# Shaping a nanobody against a bacterial four-helix bundle

Our target is a four-helix bundle protein from bacteria. The site that concerns us spans two helical stretches, one near each end of the chain, with a mix of hydrophobic, polar and charged side chains.

Here is the target: MLEVVEDRKALSFEDLEVWQKSFAASIVVHKQSLLFPKMEQYALADQIRRASKSICANIAEGFVKQRMSRAEFKRFLSMALGSANEMLVWLKYCLELKYIDDDLCQSLASEYSSICKMLNVLHTKA

And here is our starting binder, a nanobody: EVQLVESGGGLVQAGGSLRLSCVASGIDIKYAVLAWYRQPPGNERDWVATILSDNINYADSVKGRFTVSRDNAKNTLYLQMNSLEPEDTATYYCWDYANMIWGQGTLVTVSS

Co-folded model of the target and the binder:
Amino acid sequence: MLEVVEDRKALSFEDLEVWQKSFAASIVVHKQSLLFPKMEQYALADQIRRASKSICANIAEGFVKQRMSRAEFKRFLSMALGSANEMLVWLKYCLELKYIDDDLCQSLASEYSSICKMLNVLHTKA
Amino acid sequence: EVQLVESGGGLVQAGGSLRLSCVASGIDIKYAVLAWYRQPPGNERDWVATILSDNINYADSVKGRFTVSRDNAKNTLYLQMNSLEPEDTATYYCWDYANMIWGQGTLVTVSS
């Protein structure tokens, strides 16, 4: 069951807590990735930007489709979960390579862990 | 427009406590990625703590003495500072990572 209020205004994907958390984190990831070494702009920086934004996009698409197909909803949630787990891997590289300050990197990793848990719960209940 | 306004600074004796506030407007603090930084006199800004959703991480120098919290209804971030030391003397700033905006700062002076 989604955590959003059930009236028509409250049924936008933007009302979903997991989407809001994913979006806020993705903006920070984007801005941090611009500071990575130039060589990484075509490698890790590009990957981390794509993965973090894919979470948001897949949640939004799954949300739109949930009334039409439970299977499609679950499929998009699985893709979002995959991208969230991918972020955990990329953040380990960011920490080790010192591309993101340790404090912020730790905060981001904890946030993506929480997002993974929320997506798994939504997927299970769908 | 996003704005961050800090308050609560002042003069306090070593061992004392203060609570700083950062009132946000133009953003929903509940999901914002915010931090407290401090700038000791004549020095660069040092990271103090970051809050991202339910996750709060602290600099080693303040861990156990400082506590971050927020009041979503008041759209306000707090920094509770206990067991203050003269080394905690600084201007304290609130920072929003997403909008890359600082507050104006609030001065904390810890006298021995």
């Amino acid at each position: 069951m989604l955590e959003v209020v059930e009236d028509r205004k409250a049924l936008s994907f933007e009302d979903l807590e997991v989407w809001q958390k994913s979006f806020a984190a993705s903006i920070v990831v984007h801005k941090q990735s611009l500071l990575f070494p130039k060589m990484e702009q075509y490698a890790l920086a590009d990957q981390i930007r794509r993965a973090s934004k894919s979470i948001c996009a897949n949640i939004a698409e799954g949300f739109v489709k949930q009334r039409m197909s439970r299977a499609e909803f679950k499929r998009f949630l699985s893709m979002a979960l995959g991208s969230a787990n991918e972020m955990l891997v990329w953040l380990k590289y960011c920490l080790e390579l010192k591309y993101i300050d340790d404090d912020l990197c730790q905060s981001l990793a904890s946030e993506y862990s929480s997002i993974c848990k929320m997506l798994n719960v939504l997927h299970t209940k769908a | 427009e996003v704005q961050l306004v800090e308050s609560g600074g002042g003069l306090v004796q070593a061992g004392g406590s203060l609570r700083l506030s950062c009132v946000a407007s133009g953003i929903d603090i509940k999901y914002a990625v915010l931090a407290w930084y401090r700038q000791p006199p004549g020095n660069e800004r040092d990271w103090v703590a970051t809050i991202l959703s339910d996750n709060i991480n602290y600099a080693d120098s303040v861990k156990g003495r400082f506590t971050v919290s927020r009041d979503n209804a008041k759209n306000t971030l707090y920094l509770q500072m206990n067991s203050l030391e003269p080394e905690d003397t600084a201007t304290y700033y609130c920072w929003d990572y997403a909008n890359m905006i600082w507050g104006q700062g609030t001065l904390v002076t810890v006298s021995s």

Every structure here is modeled, so take each effect on binding as a prediction, not a measurement. Residues are numbered sequentially along each chain, with no antibody scheme. We compare each mutant with the incumbent, the best design so far. At first that is the starting nanobody, which has no reliable placement on the target.

## N57R

N57R in the binder's CDR2, compared with the incumbent, produces tighter predicted binding. With asparagine we have no dependable interface to inspect. The arginine hydrogen-bonds to target Q106 and lies against Q106 and S107. Its long stem and hydrogen-donating tip plausibly suit this polar patch. We carry N57R forward.

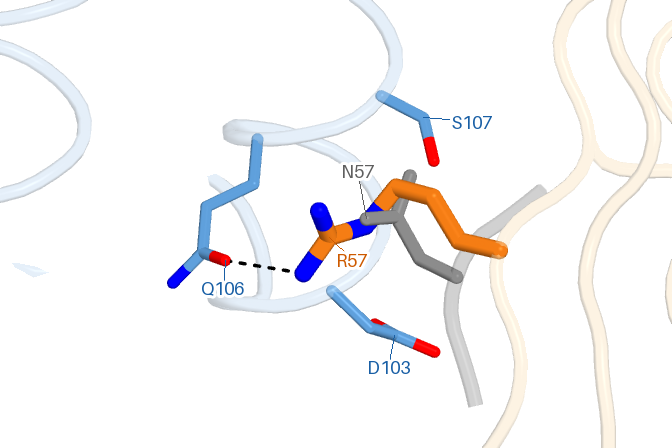
N57R is shown with the old side chain in gray, the new one in orange, and target D103, Q106 and S107 in blue. These views use one predicted model apiece and draw its polar contacts as dashes; only those that persist from model to model count as bonds in the text.

## L52R

In terms of binding the target, L52R is predicted to make the binder far inferior to the incumbent. This CDR2 leucine rests against target L108 and E111, whereas the mutant cannot be placed with confidence. You might expect arginine to pair with the glutamate, but fitting a long, charged side chain beside L108 may cost more than it returns. We keep leucine.

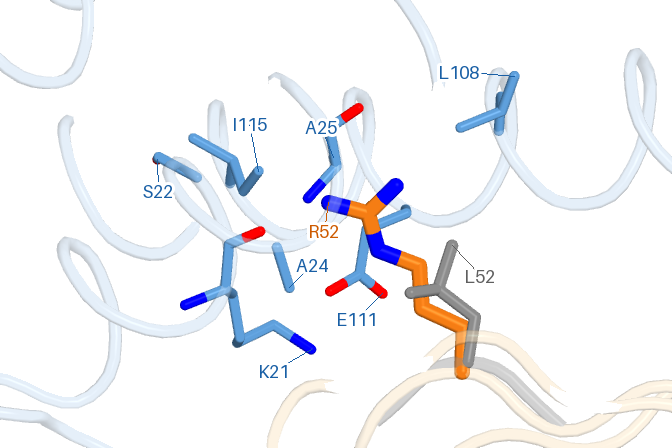
L52R is laid onto the earlier design's pose, near target A25, L108 and E111.

## L52Y and N55A

In terms of modeled binding, L52Y with N55A is a large step backward from the incumbent. In CDR2, L52 contacts target L108 and E111, and N55 hydrogen-bonds to target S110. The mutant has no trustworthy pose. Tyrosine may be too bulky, and alanine's side chain cannot hydrogen-bond, but we cannot separate those effects. Neither mutation stays.

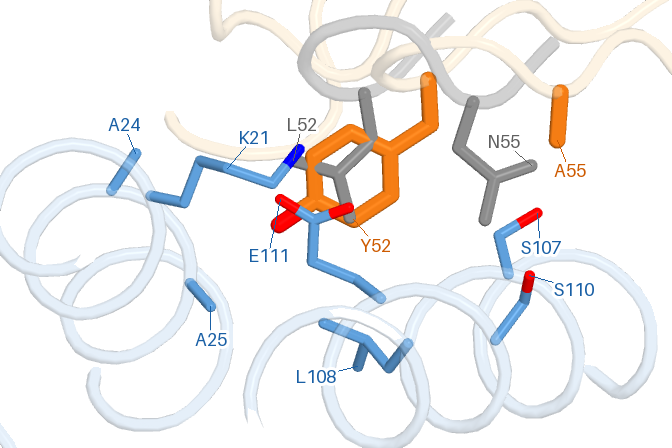
L52Y and N55A appear with target L108, S110 and E111.

## Y31R and A98E

If the binder receives Y31R and A98E, it is expected to bind less strongly than the incumbent. Y31 in CDR1 leans on target Q20 and hydrogen-bonds to it, while A98 in CDR3 grazes target I27, V28 and K31. After the change, the placement is uncertain. Losing the ring could hurt, as could bringing a charge near hydrophobic side chains. We discard both.

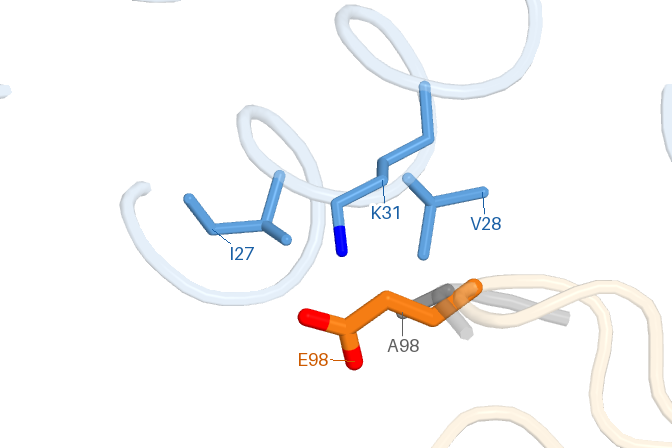
A98E is shown beside target I27, V28 and K31.

## V33F

Given V33F, predicted binding stays about level with the incumbent's. The CDR1 valine touches target V28; phenylalanine keeps that contact and reaches L104, S107 and L108 as well. A ring seems a natural match for this largely hydrophobic surface, so the contacts do not explain the lack of gain. Valine remains.

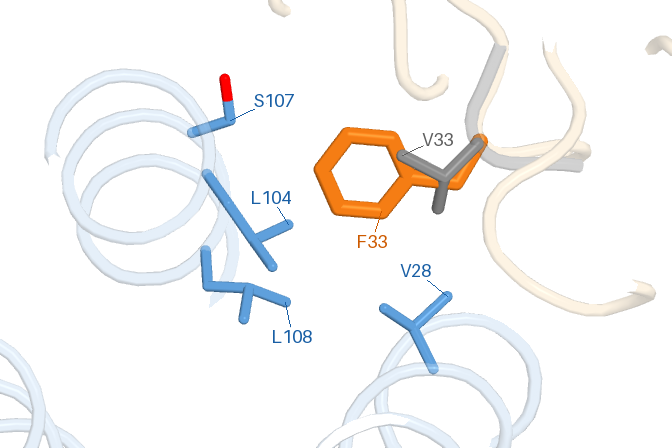
V33F appears among target V28, L104, S107 and L108.

## S53A and Y97F

Compared with the incumbent, S53A with Y97F produces much looser predicted binding. S53 in CDR2 hydrogen-bonds to target K21, and Y97 in CDR3 hydrogen-bonds to target D103 while resting on L104. Each mutation removes a hydroxyl, and the mutant has no clear docking position. Either polar contact might matter, or both. We keep serine and tyrosine.

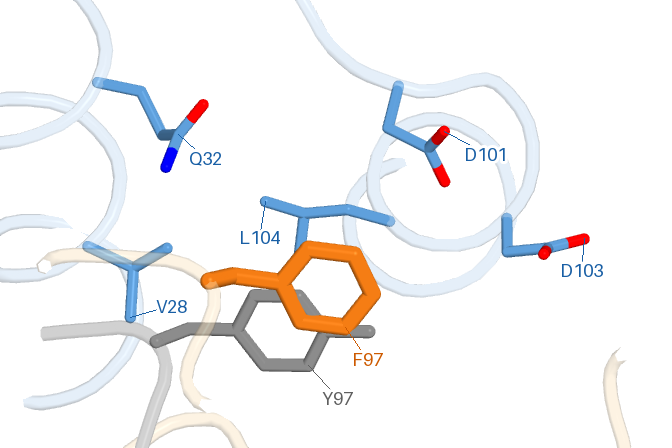
Y97F is shown with target V28, D103 and L104.

## N55Y

N55Y is expected to make the binder much worse than the incumbent at holding the target. The asparagine hydrogen-bonds to target S110, but with tyrosine no convincing complex emerges. Perhaps a large ring cannot fit where the compact amide sits. The incumbent stands.

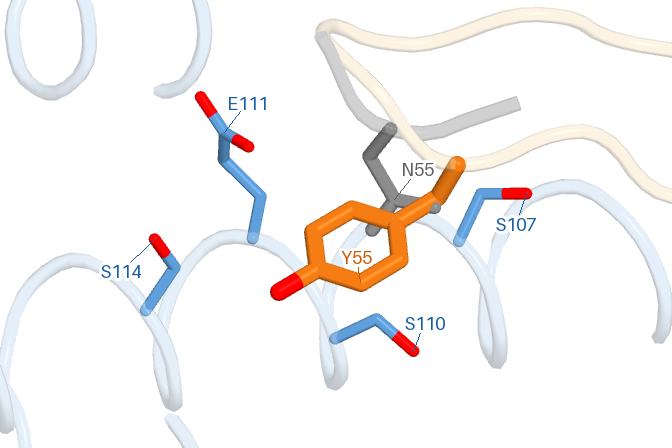
N55Y appears beside target S107, S110, E111 and S114.

## Y31F and R57K

For predicted binding, Y31F with R57K is a step backward from the incumbent. Binder Y31 and R57 hydrogen-bond to target Q20 and Q106 respectively, and the mutant's pose is too uncertain to read. Phenylalanine lacks the hydroxyl, while lysine keeps the charge but lacks arginine's broad, flat tip. This pair alone cannot tell us which matters, and we adopt neither.

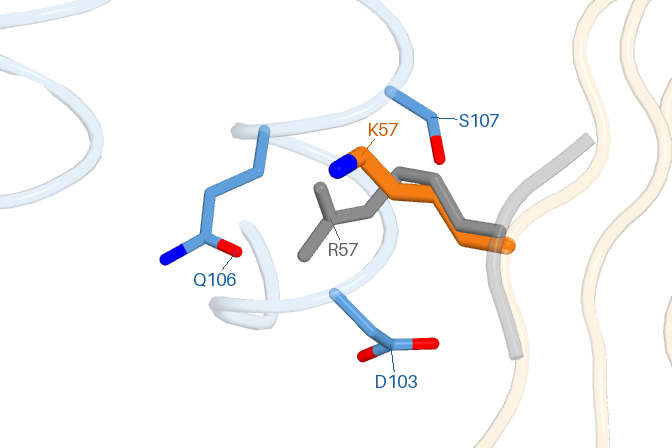
R57K is shown near target D103, Q106 and S107.

## N55D and Y97I

If we introduce N55D and Y97I, the binder is predicted to bind far less strongly than the incumbent. The original residues hydrogen-bond to target S110 and D103 respectively; their replacements leave us without a reliable structure. Aspartate may be repelled by target E111, and isoleucine gives up both the hydroxyl and the ring of a tyrosine that meets target L104. Either could contribute, and both are dropped.

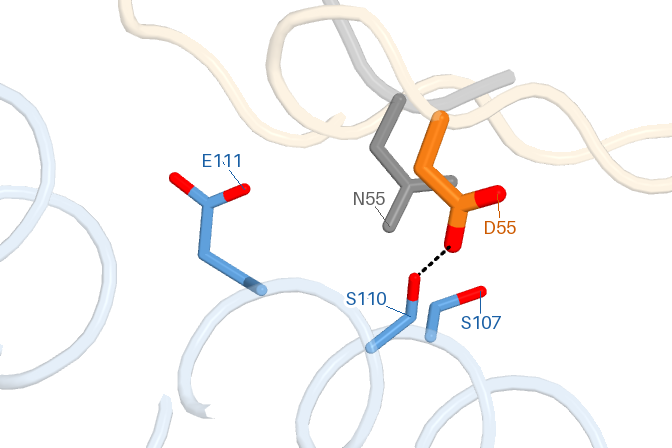
N55D appears with target S107, S110 and E111.

## Y31W and N55V

Given Y31W and N55V, modeled binding drops sharply below the incumbent's. We start with hydrogen bonds from binder Y31 to target Q20 and from binder N55 to target S110, and end with no settled placement. Tryptophan needs more room, and valine is branched and nonpolar, but the blame cannot be divided. We retain neither.

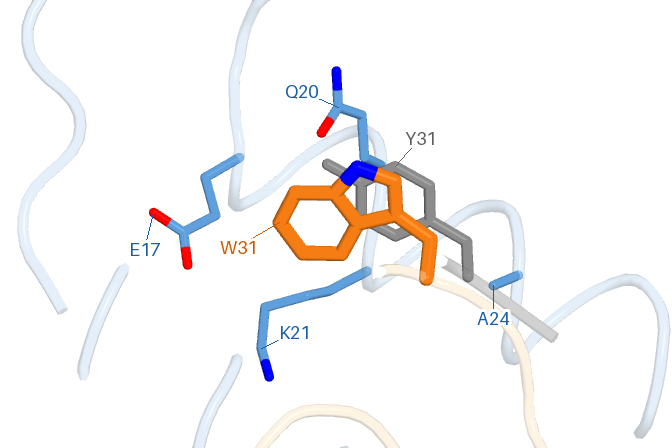
Y31W is shown alongside target E17, Q20, K21 and A24.

## K30R

K30R in CDR1 produces predicted binding roughly equivalent to the incumbent's. The lysine only brushes target Q20, and the arginine makes no consistent contact. Exchanging one positive side chain for another at the rim probably changes little. Lysine stays.

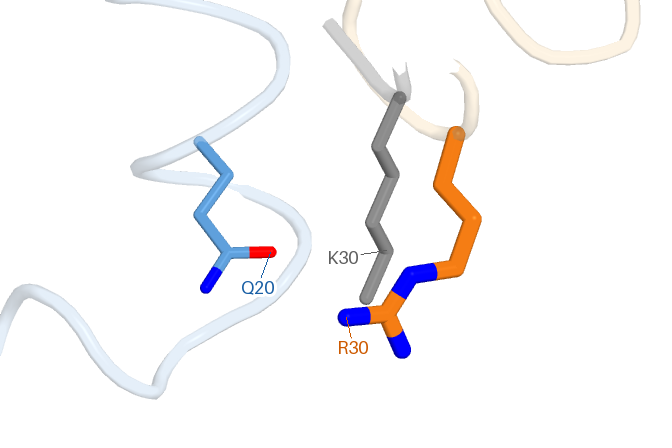
K30R appears with target Q20.

## Y31F

In terms of binding the target, Y31F alone is predicted to leave the binder about on par with the incumbent. The hydrogen bond to target Q20 disappears, yet the ring still lies against that residue, so the hydroxyl looks dispensable. Now think back to Y31F with R57K: that loss probably came from R57K, or from the combination. We stay with tyrosine.

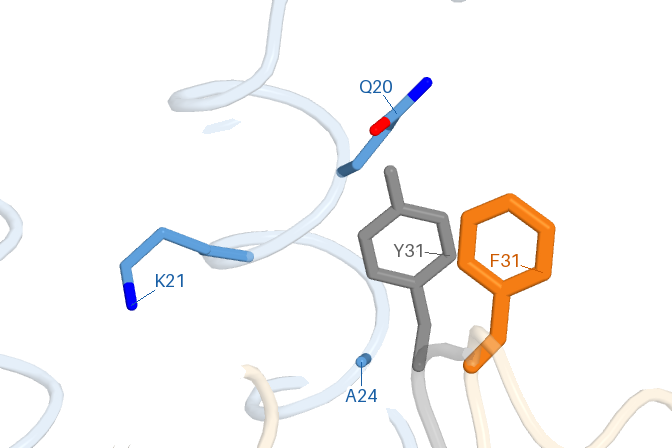
Y31F is shown near target Q20, K21 and A24.

## L52M

In modeled binding, L52M is neither a clear gain nor a clear loss relative to the incumbent. Methionine preserves leucine's contacts with target L108 and E111 and also touches S107. Being flexible, uncharged and similar in size, it seems to do much the same job. Leucine remains.

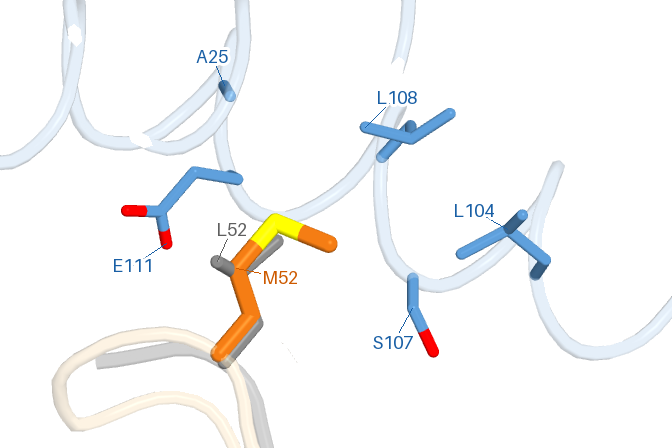
L52M appears beside target S107, L108 and E111.

## N55Q

If the binder carries N55Q, it is expected to bind less strongly than the incumbent. Glutamine offers the same amide chemistry as the asparagine that bonds to target S110, yet the pose becomes doubtful. The extra methylene may misplace the amide or disturb the loop, which would also fit the result with tyrosine. We keep asparagine.

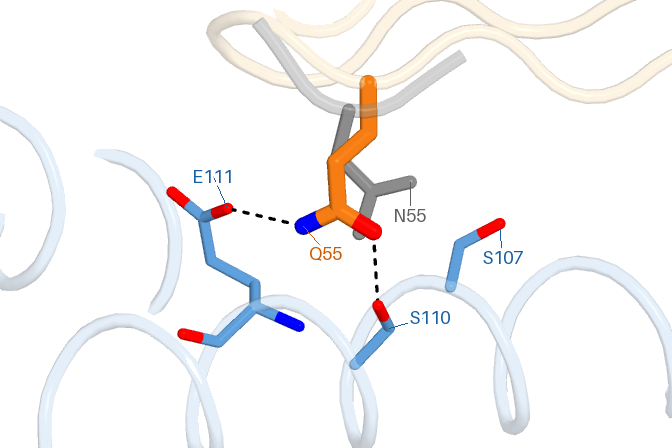
N55Q is shown with target S107, S110 and E111.

## L52T

Given L52T, predicted binding rises far above the incumbent's. Leucine sits against target L108 and E111; threonine sits against S107 and E111 and hydrogen-bonds to E111. A small hydroxyl-bearing residue may suit that glutamate better than leucine or methionine does, without arginine's bulk.

The neighbors change too. Binder D54 no longer lies close to the like-charged target E111, which may help. Binder N55 loses its hydrogen bond to target S110, so its earlier sensitivity may involve loop shape as well as that bond. L52T joins N57R in the new incumbent.

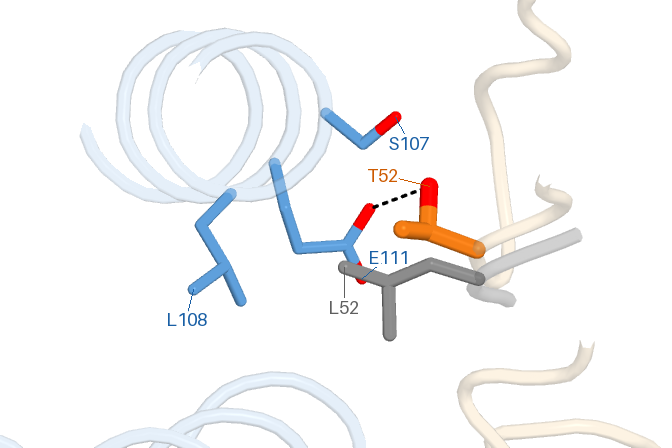
L52T appears next to target S107, L108 and E111.

## V33L and A98N

Against this incumbent, V33L with A98N produces far looser computed binding. Binder V33 touches target V28, and binder A98 now makes a backbone hydrogen bond with target K31. The mutant cannot be positioned reliably. A backbone bond does not require alanine, but a larger side chain might displace it; alternatively, leucine may fit poorly. We set both aside.

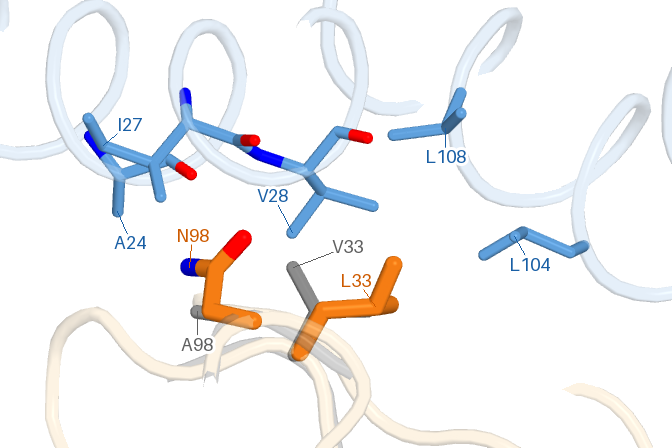
V33L and A98N are laid onto the earlier design's pose, with target I27, V28, L104 and L108.

## Y31K

For binding the target, Y31K is predicted to make the binder far inferior to the incumbent. The tyrosine now lies across target E17, Q20 and K21, while lysine yields no credible pose. Since phenylalanine was tolerated earlier, the ring is probably what counts, and a positive charge near target K21 may add a penalty. Tyrosine stays.

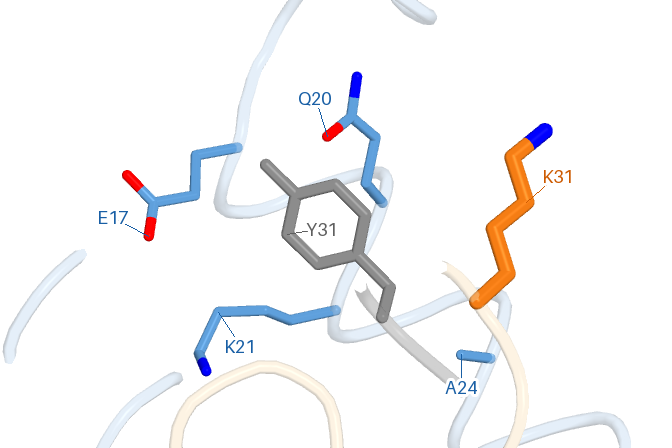
Y31K is shown beside target E17, Q20, K21 and A24.

## R57N

In terms of predicted binding, the reversion R57N is a step backward from the incumbent. Arginine hydrogen-bonds to target Q106 and lies along Q106 and S107. Asparagine makes a hydrogen bond to S107 instead and loses the packing. This supports the idea that arginine's reach and shape are useful, and we keep it.

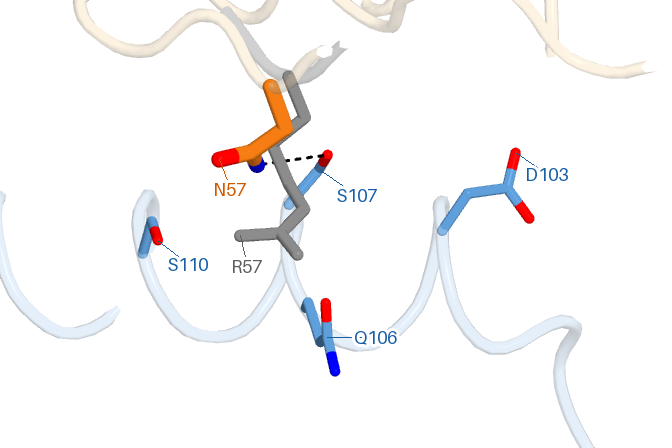
R57N appears with target D103, Q106, S107 and S110.

## V33F and T50L

If the binder takes V33F and T50L together, it is expected to bind much more strongly than the incumbent. Where valine meets only target V28, phenylalanine meets A25, V28, L104, L108 and E111. In CDR2, leucine keeps threonine's contact with target S107 and adds L104. Meanwhile binder T52 loses its packing against target S107 and E111, and binder D54 again approaches that glutamate.

Fuller coverage of the hydrophobic patch plausibly outweighs those costs. Recall, though, that V33F alone was neutral before L52T, and T50L is never tested alone, so neither gets individual credit. We carry both forward.

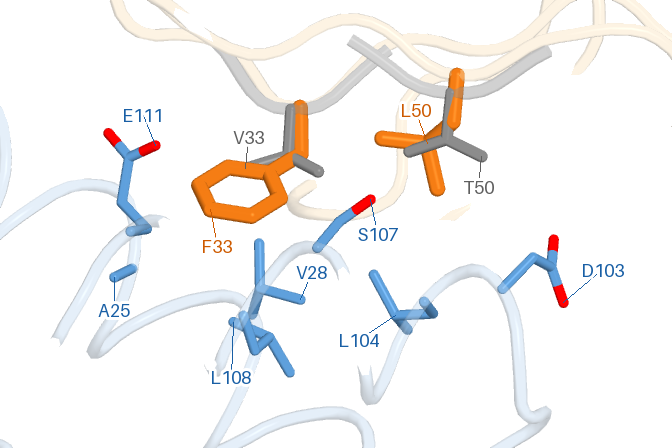
V33F and T50L are shown among target A25, V28, L104, S107, L108 and E111.

## V33F, T50L, L52T and N57R together

This last mutant is our overall best, with a confidently modeled interface and far stronger predicted binding than the start.

Here is its sequence: EVQLVESGGGLVQAGGSLRLSCVASGIDIKYAFLAWYRQPPGNERDWVALITSDNIRYADSVKGRFTVSRDNAKNTLYLQMNSLEPEDTATYYCWDYANMIWGQGTLVTVSS

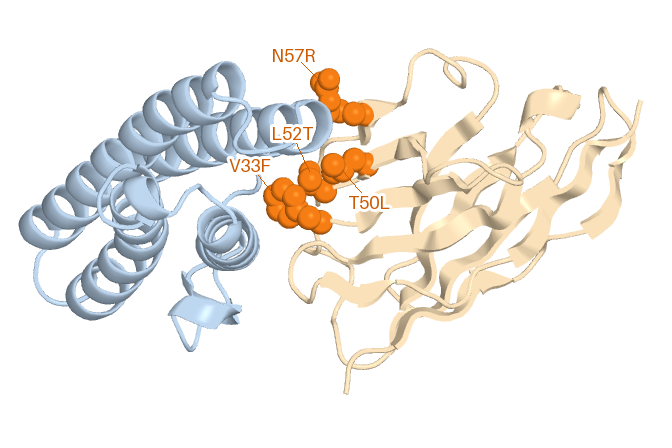
The whole final complex shows the target in pale blue and the binder in pale orange, with the V33F, T50L, L52T and N57R side chains as orange spheres.

So what does this target want? The predictions favor hydrophobic cover over target A25, V28, L104 and L108, supplied jointly by binder F33, L50 and Y97. They also favor a tyrosine or phenylalanine ring at binder position 31, against target Q20. In CDR3, A98 touches target I27 and bonds through the backbone to target K31, which binder M100 also contacts.

Around that center, the predictions favor well-placed polar groups: a small hydroxyl at binder position 52 for target E111, and arginine at binder position 57 for target Q106. In the final model, binder S53 hydrogen-bonds to target K21 and E111, and framework W47 to target D103. Binder D54 forms a salt bridge with target K21 and a hydrogen bond with S114, though none of these three binder residues is tested alone.

As for what to avoid in the binder, the predictions argue against arginine at 52, lysine at 31, tyrosine or glutamine in place of N55, and removing the hydroxyls of S53 and Y97 together. They favor a covered hydrophobic center, bordered by polar side chains of the length and shape to meet their partners.